Scientist: What is the target, and where is its site?

Colleague: It is a DUF3124 domain-containing protein from Flavobacteriaceae, possibly just one domain. An antibody Fv meets it across several strands and adjoining loops. All structures here are computed, and so is every verdict on whether a swap strengthens, weakens or maintains binding.

Scientist: The target sequence is MAKGQSYLSVYSEIYSITEHRTINLTVTVSLRNVSTLHNIYLFKANYYNTKGDLIRTYFDEPISLKPLETIEIVIDEKDDHGGSGANFVFDWALSNNDHEPFFEAVMISTSGQQGISFTTQGIKL

The starting Fv is VH: EVQLVQSGAEVKKPGESLRISCKGSGYSSRDGSVTWVRQMPGKGLEWMGRINPDVGYTNYSPSFQGHVTISADKSISTAYLQWSSLKASDTAMYYCARTHFLKQRALDYWGQGTLVTVSS VL: DIQMTQSPSSLSASVGDRVTITCRASQSIKLDLNWYQQKPGKAPKLLIYAASSLQSGVPSRFSGSGSGTDFTLTISSLQPEDFATYYCQQRYSSDSITFGQGTKVEIK

Predicted structure:
């Protein structure tokens, strides 16, 4: 099995107007098997705050994703532990030297009638 | 709905073997692993070990390593806890519980428990 | 391994009281702490996961706080159905999973 590690930047909040004001964001993290043929295995998902401190381990045992399966981690708008420079690190394995997993975060705010939305994409480390 | 249904109470003698079961329904084995917890009479909760049937991963507490065997048959969504030779000190309530991968490894659903009594 | 110490071991309180139970880890476990309720003769039930996240179907009078080594479960207004034993549990390491010894809450 080929093993790998990926990084994903995440914003639980973002600065707005001044350096003294932030808006909280709902974060949806998607962990995707982009292979149409083979399972992949995810065996760790660690969440770090802006200072680089580990604040949550979502899982640290093997789980499998079927071809084109996605699992999601949601960080609630009220969860301010990550800050504006939050981080995920994922550990994974491929069964067949197929496509590597794809990690994506979507951040949204629906304060008032104005919406903010943007995405980040994971990188292999 | 997620349910974990355990096998019935057992009365055994020291030295006998035993296998108790925990049948899950309402969820996929890929959504979580099965954990076994012991509660001795009048005492607190003790983690024994867990199994992820989907990938065949098993992990034991050091206190129970070599004393019990944890296994599963994912075709019937059933996990097992087994002793090859029971001791009187094995008298306890045994719970199975589901560990959800995305709830920070919390035990979010529990079986009703299986009372095991080991006496001469 | 990581020892979990709950305080108090038991308490008595009246309906409507604010009840606080503490759990201390022998080393930092960050936010990897869960709380369970066990009523007499019943299996445990998950209340709080990840230190402060409320499990679905659990009344909002239950809350959790803390990080690192010191954690608190709070019942803001004790109800008669809250008579139970409460356990904290750490899962910081997958091979060092421990429960606190429990806190028995008696009504009255």
């Amino acid at each position: 099995m080929a093993k790998g590690q990926s990084y994903l930047s995440v914003y639980s909040e973002i600065y707005s107007i001044t350096e003294h004001r932030t808006i909280n964001l709902t974060v949806t993290v998607s962990l995707r098997n982009v292979s149409t043929l083979h399972n992949i295995y995810l065996f760790k998902a660690n969440y770090y705050n802006t200072k680089g401190d580990l604040i949550r381990t979502y899982f640290d045992e093997p789980i499998s994703l079927k071809p084109l399966e996605t699992i999601e981690i949601v960080i609630d708008e009220k969860d301010d532990h990550g800050g504006s420079g939050a981080n995920f690190v994922f550990d994974w394995a491929l069964s067949n030297n197929d496509h590597e997993p794809f990690f994506e975060a979507v951040m949204i705010s629906t304060s008032g009638q104005q919406g903010i939305s943007f995405t980040t994409q994971g990188i292999k480390l | 709905e997620v349910q974990l249904v355990q096998s019935g109470a057992e009365v055994k003698k020291p030295g006998e073997s035993l296998r108790i079961s925990c049948k899950g329904s309402g969820y996929s084995s890929r959504d979580g692993s099965v954990t076994w917890v012991r509660q001795m009479p009048g005492k607190g909760l003790e983690w024994m070990g867990r199994i992820n049937p989907d990938v065949g991963y098993t992990n034991y507490s050091p206190s129970f390593q070599g004393h019990v065997t944890i296994s599963a048959d994912k075709s019937i969504s059933t996990a097992y806890l087994q002793w090859s030779s029971l001791k009187a000190s094995d008298t306890a309530m045994y719970y199975c519980a589901r560990t959800h991968f995305l709830k920070q490894r919390a035990l979010d659903y529990w079986g009703q428990g299986t009372l095991v009594t080991v006496s001469s | 391994d990581i020892q979990m110490t709950q305080s108090p071991s038991s308490l008595s309180a009246s309906v409507g009281d604010r009840v606080t139970i503490t759990c201390r880890a022998s080393q930092s476990i960050k936010l990897d702490l869960n709380w369970y309720q066990q009523k007499p003769g019943k299996a445990p039930k998950l209340l709080i996961y990840a230190a402060s996240s409320l499990q679905s179907g659990v009344p909002s009078r239950f809350s959790g706080s803390g990080s690192g080594t010191d954690f608190t479960l709070t019942i803001s207004s004790l109800q008669p159905e809250d008579f139970a034993t409460y356990y904290c549990q750490q899962r910081y390491s997958s091979d060092s999973i421990t429960f606190g010894q429990g806190t028995k809450v008696e009504i009255k």

Numbering is sequential along each chain. H: marks heavy, L: marks light, and target residues have no prefix. What about R to Y at position H:105, in CDR-H3?

Colleague: The arginine rests on T57 and forms a salt bridge with D60. Predicted binding is improved, so tyrosine stays. It packs against F59 and E61 and hydrogen-bonds to E61, suggesting that a ring with a polar tip suits this partly oily, partly acidic spot.

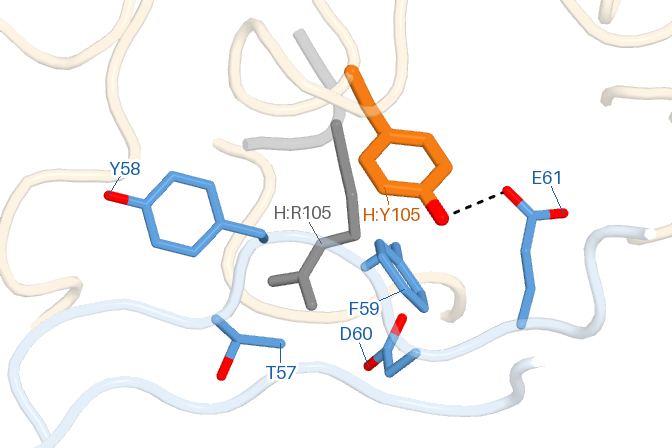
R to Y at H:105 near F59, D60 and E61, with the old side chain gray, the new orange and target residues blue. Throughout, dashed lines are the polar contacts of just the one model drawn; the text counts only contacts that most of the models share.

Scientist: Each trial builds on the best design so far. What about Y back to R at H:105, with D to F at L:32?

Colleague: The tyrosine holds F59 and E61, while the aspartate grazes T57. The calculation disfavors the pair. No reliable pose emerges, though losing the ring plausibly contributes.

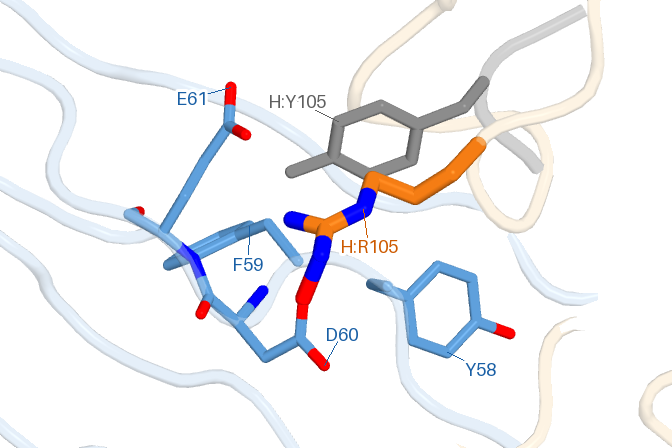
Y to R at H:105, near F59, D60 and E61.

Scientist: And Q to D at H:104, with S to H at L:94?

Colleague: The glutamine hydrogen-bonds to R56 and the T57 backbone, the serine to D60. Predicted binding is essentially unchanged, so neither is kept. Aspartate forms a salt bridge with R56 and histidine still bonds to D60, perhaps an even exchange.

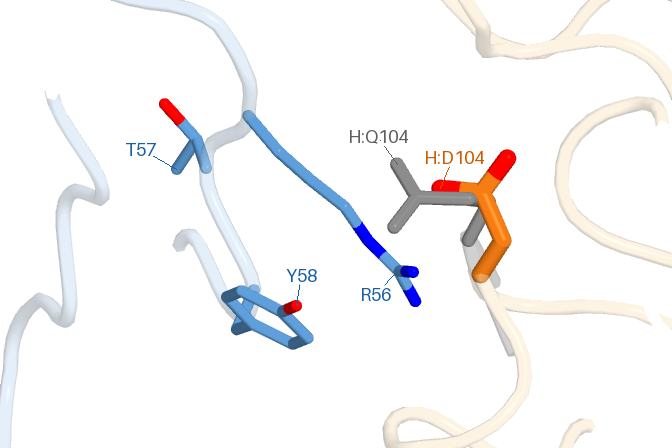
Q to D at H:104, near R56 and T57.

Scientist: What does S to R at L:94 do alone?

Colleague: The serine bonds to D60 through both backbone and side chain. Predicted binding holds level, and serine remains. Arginine lies against D60 without those bonds, so an opposite charge nearby is apparently not enough.

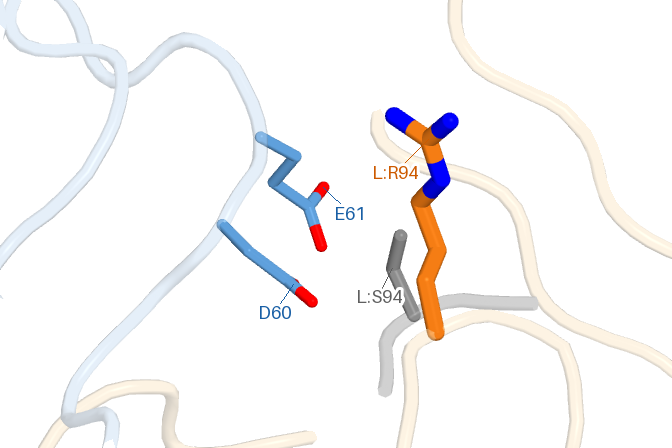
S to R at L:94, near D60 and E61.

Scientist: How about R to K at H:30, with S to E at L:93?

Colleague: The arginine forms a salt bridge with E69, and the serine brushes D60. Together the swaps reduce predicted binding. Lysine keeps the bridge and glutamate only skims L54, so the contacts offer little explanation.

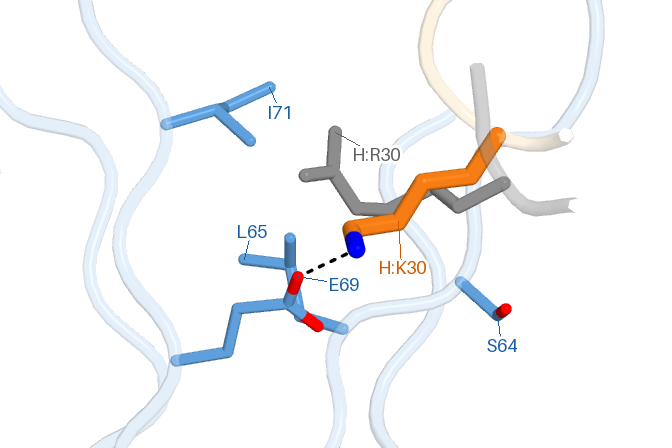
R to K at H:30, near S64 and E69.

Scientist: And Y to F at H:57?

Colleague: The tyrosine leans on E61. The calculation shows no real preference, so it stays. Phenylalanine packs the same way, suggesting the hydroxyl adds little.

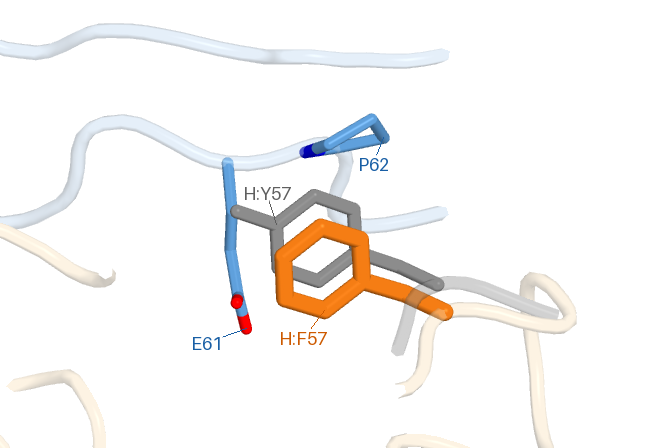
Y to F at H:57, near E61 and P62.

Scientist: What about K to R at L:30?

Colleague: The lysine lies along L54 and I55. This swap is favored by the calculation and carried forward. Arginine covers the same residues, while H:R30 gains contact with I63 and L:R91 bonds to the T57 backbone. The benefit may therefore be indirect.

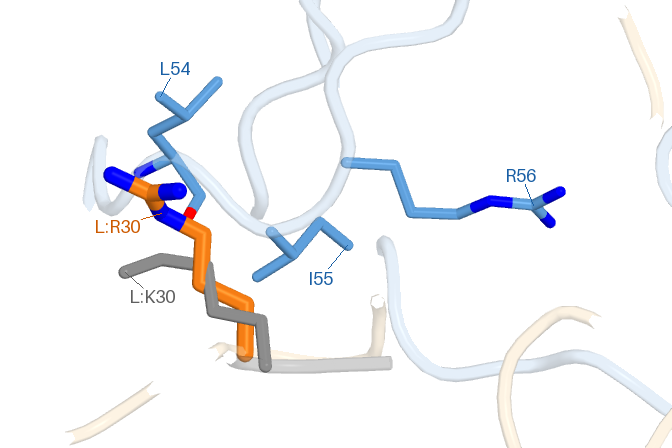
K to R at L:30, near L54 and I55.

Scientist: And S to R at H:33?

Colleague: The serine now only grazes E61. Predicted binding stays about the same, and the swap is dropped. A salt bridge to E61 forms, but H:R30 leaves I63. Exposed charge pairs often gain little, because both partners must shed water.

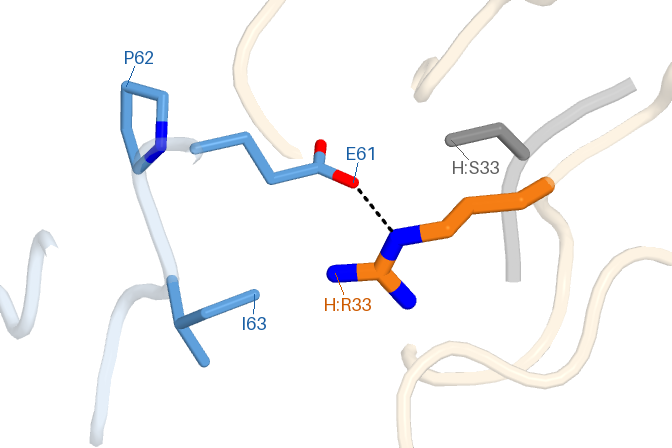
S to R at H:33, near E61, P62 and I63.

Scientist: What about R to G at H:50, with S to R at L:94?

Colleague: H:R50 forms a salt bridge with E61, and the serine's backbone bonds to D60. Predicted binding is improved, and both are kept. Glycine makes no stable contact, but L:R94 hydrogen-bonds to D60 and packs against D60 and E61. Since L:R94 alone was neutral, removing H:R50 may give it room or relieve repulsion between the arginines.

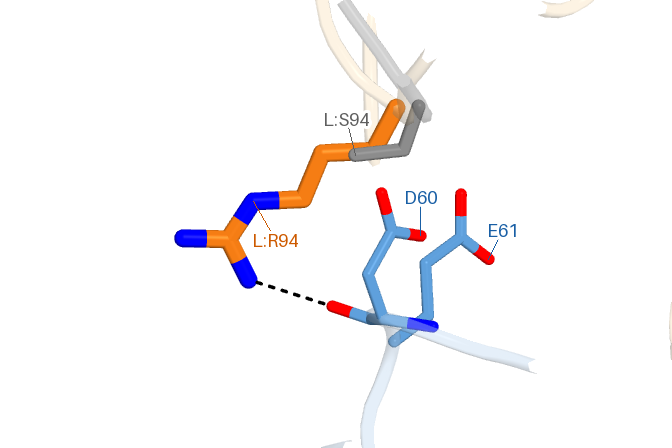
S to R at L:94, near D60 and E61.

Scientist: And R to I at H:30, with Y to L at H:105?

Colleague: The arginine bonds to the S64 backbone and pairs with E69. The tyrosine packs on F59 and E61 and bonds to the backbone at D60 and E61. The calculation strongly disfavors this pair and finds no dependable pose. Neither replacement side chain can hydrogen-bond, a possible cause, though their effects cannot be separated.

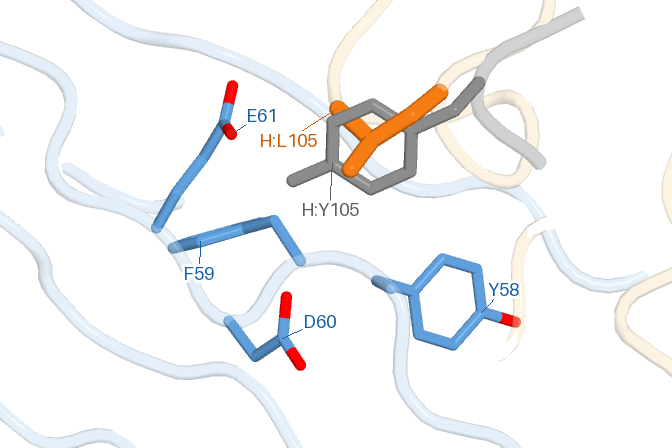
Y to L at H:105, near F59, D60 and E61.

Scientist: How about D to N at H:54, with R to H at L:30?

Colleague: The aspartate hydrogen-bonds to S64, and the arginine spans L54 and I55. Predicted binding is greatly reduced. Asparagine hardly reaches S64, and the shorter histidine touches only L54. Either loss could matter.

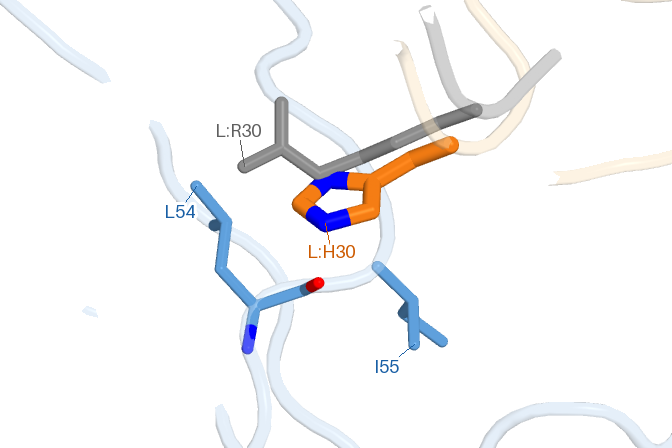
R to H at L:30, near L54 and I55.

Scientist: And R to K at H:30, with R to L at L:94?

Colleague: H:R30 holds S64 and E69, while L:R94 holds D60 and E61. Predicted binding falls sharply, and the pose becomes uncertain. Lysine offers fewer hydrogen-bond donors and leucine's side chain none, so both polar anchors may suffer.

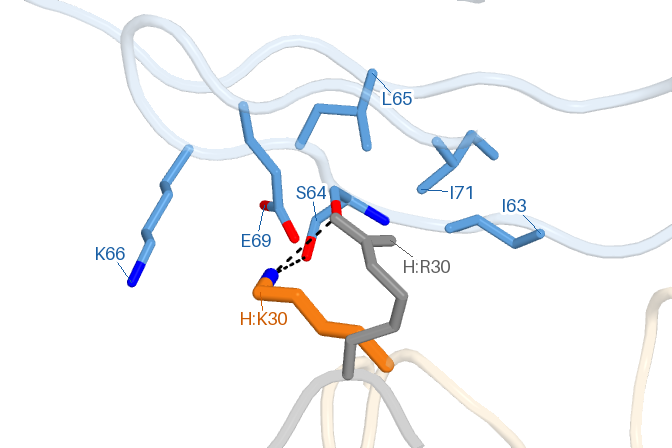
R to K at H:30, near S64, K66 and E69.

Scientist: What about F to W at H:101, with L to I at L:31?

Colleague: The phenylalanine sits against F59, I63 and I71, and the leucine brushes H81. The calculation favors the pair, and both carry forward. Tryptophan extends the packing to Y58 and I73, while isoleucine merely skims R56. Fuller coverage of this hydrophobic patch is the likely reason, although neither swap is tested alone.

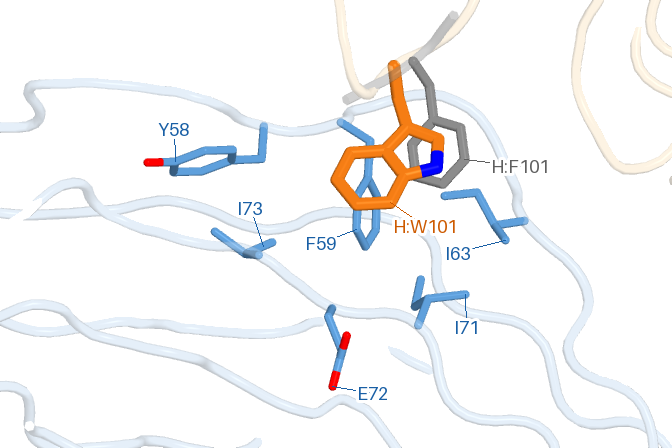
F to W at H:101, near Y58, F59, I63, I71 and I73.

Scientist: And W back to F at H:101, with Y back to R at H:105?

Colleague: The tryptophan covers that patch, and the tyrosine holds F59, D60 and E61. Predicted binding is much reduced. Phenylalanine touches only I63, arginine pairs with D60, and H:R30 loses its bonds to S64. The larger rings may help seat neighboring loops too.

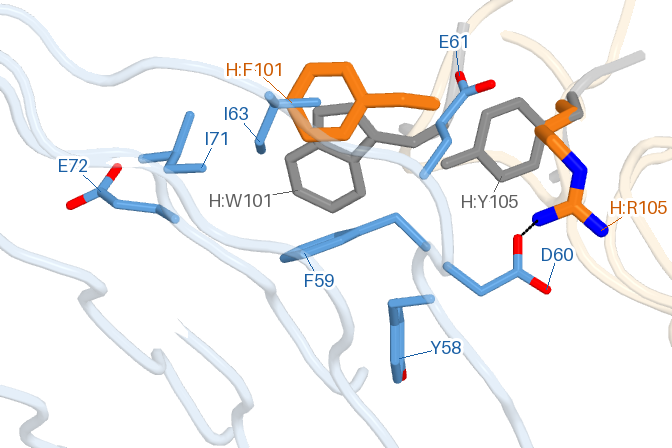
W to F at H:101 and Y to R at H:105, near F59, D60, I63 and I71.

Scientist: What does Y to K at H:105 do alone?

Colleague: The tyrosine supplies F59 packing and backbone bonds at D60 and E61. The swap is heavily disfavored by the calculation. Lysine forms salt bridges with both acids but gives up F59 and those bonds. Charge seems a poor substitute for the tyrosine's fit.

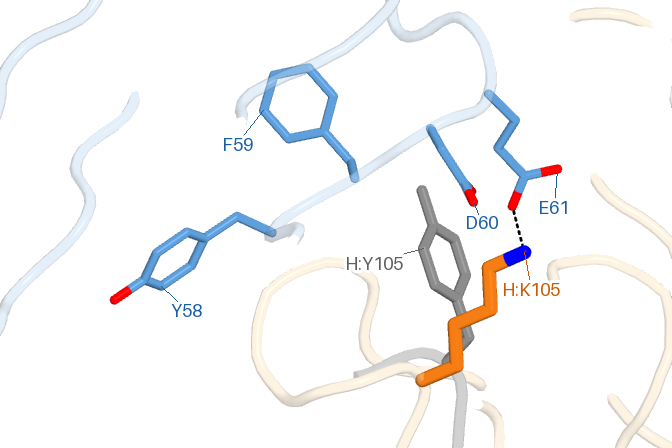
Y to K at H:105, near F59, D60 and E61.

Scientist: And Q to E at H:104?

Colleague: The glutamine bonds to R56 and the T57 backbone. Predicted binding drops steeply, with no trustworthy pose. Glutamate lacks the amide's hydrogen-bond donor, but so does aspartate, which was tolerated in an earlier paired trial. Length or the changed surroundings may matter, so the cause is unsettled.

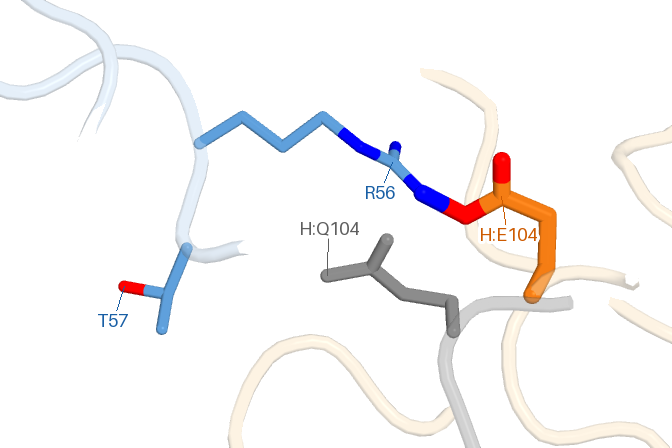
Q to E at H:104, near R56 and T57.

Scientist: What about D to R at H:54?

Colleague: The aspartate hydrogen-bonds to S64. Predicted binding is reduced. Arginine loses that bond and brings positive charge near K66, and H:R30 also lets go of S64. Repulsion and lost bonding probably both contribute.

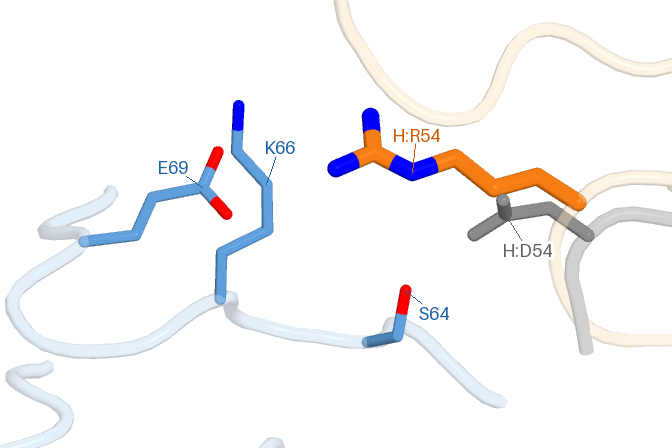
D to R at H:54, near S64, K66 and E69.

Scientist: Which design comes out best overall?

Colleague: The one carrying H:G50, H:W101, H:Y105, L:R30, L:I31 and L:R94. Its predicted binding is far better than the start's, with a confidently modelled interface.

Its sequence is VH: EVQLVQSGAEVKKPGESLRISCKGSGYSSRDGSVTWVRQMPGKGLEWMGGINPDVGYTNYSPSFQGHVTISADKSISTAYLQWSSLKASDTAMYYCARTHWLKQYALDYWGQGTLVTVSS VL: DIQMTQSPSSLSASVGDRVTITCRASQSIRIDLNWYQQKPGKAPKLLIYAASSLQSGVPSRFSGSGSGTDFTLTISSLQPEDFATYYCQQRYSRDSITFGQGTKVEIK

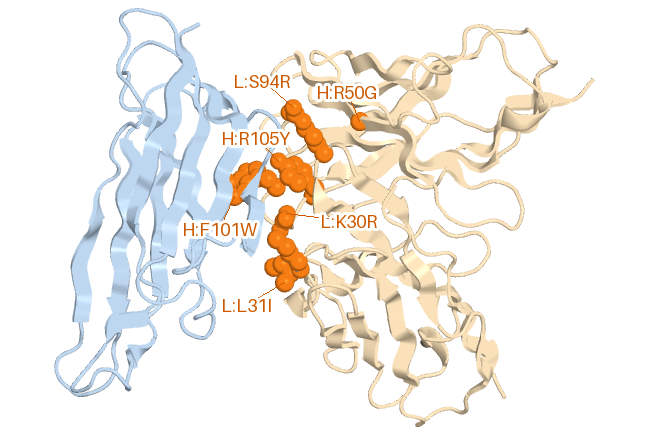
The final complex, with the target pale blue, the binder pale orange and side chains that differ from the start as orange spheres.

Scientist: So what does this target want from a binder?

Colleague: The predictions favor aromatics in CDR-H3: tryptophan at H:101 over the patch from Y58 and F59 to I63, I71 and I73, and tyrosine at H:105 between F59 and the acidic loop. That loop, D60 and E61, suits L:R91 and L:R94, the latter with glycine at H:50. Around the edges they favor glutamine at H:104 for R56 and T57, aspartate at H:54 for S64, arginine at H:30 for S64 and E69, and arginine at L:30 along L54 and I55. At H:57, either tyrosine or phenylalanine serves.

They disfavor trading H:Y105 for a positive charge, placing glutamate at H:104, and putting arginine at H:54 beside K66. An added salt bridge does not by itself ensure better predicted binding, especially when it costs packing or backbone hydrogen bonds.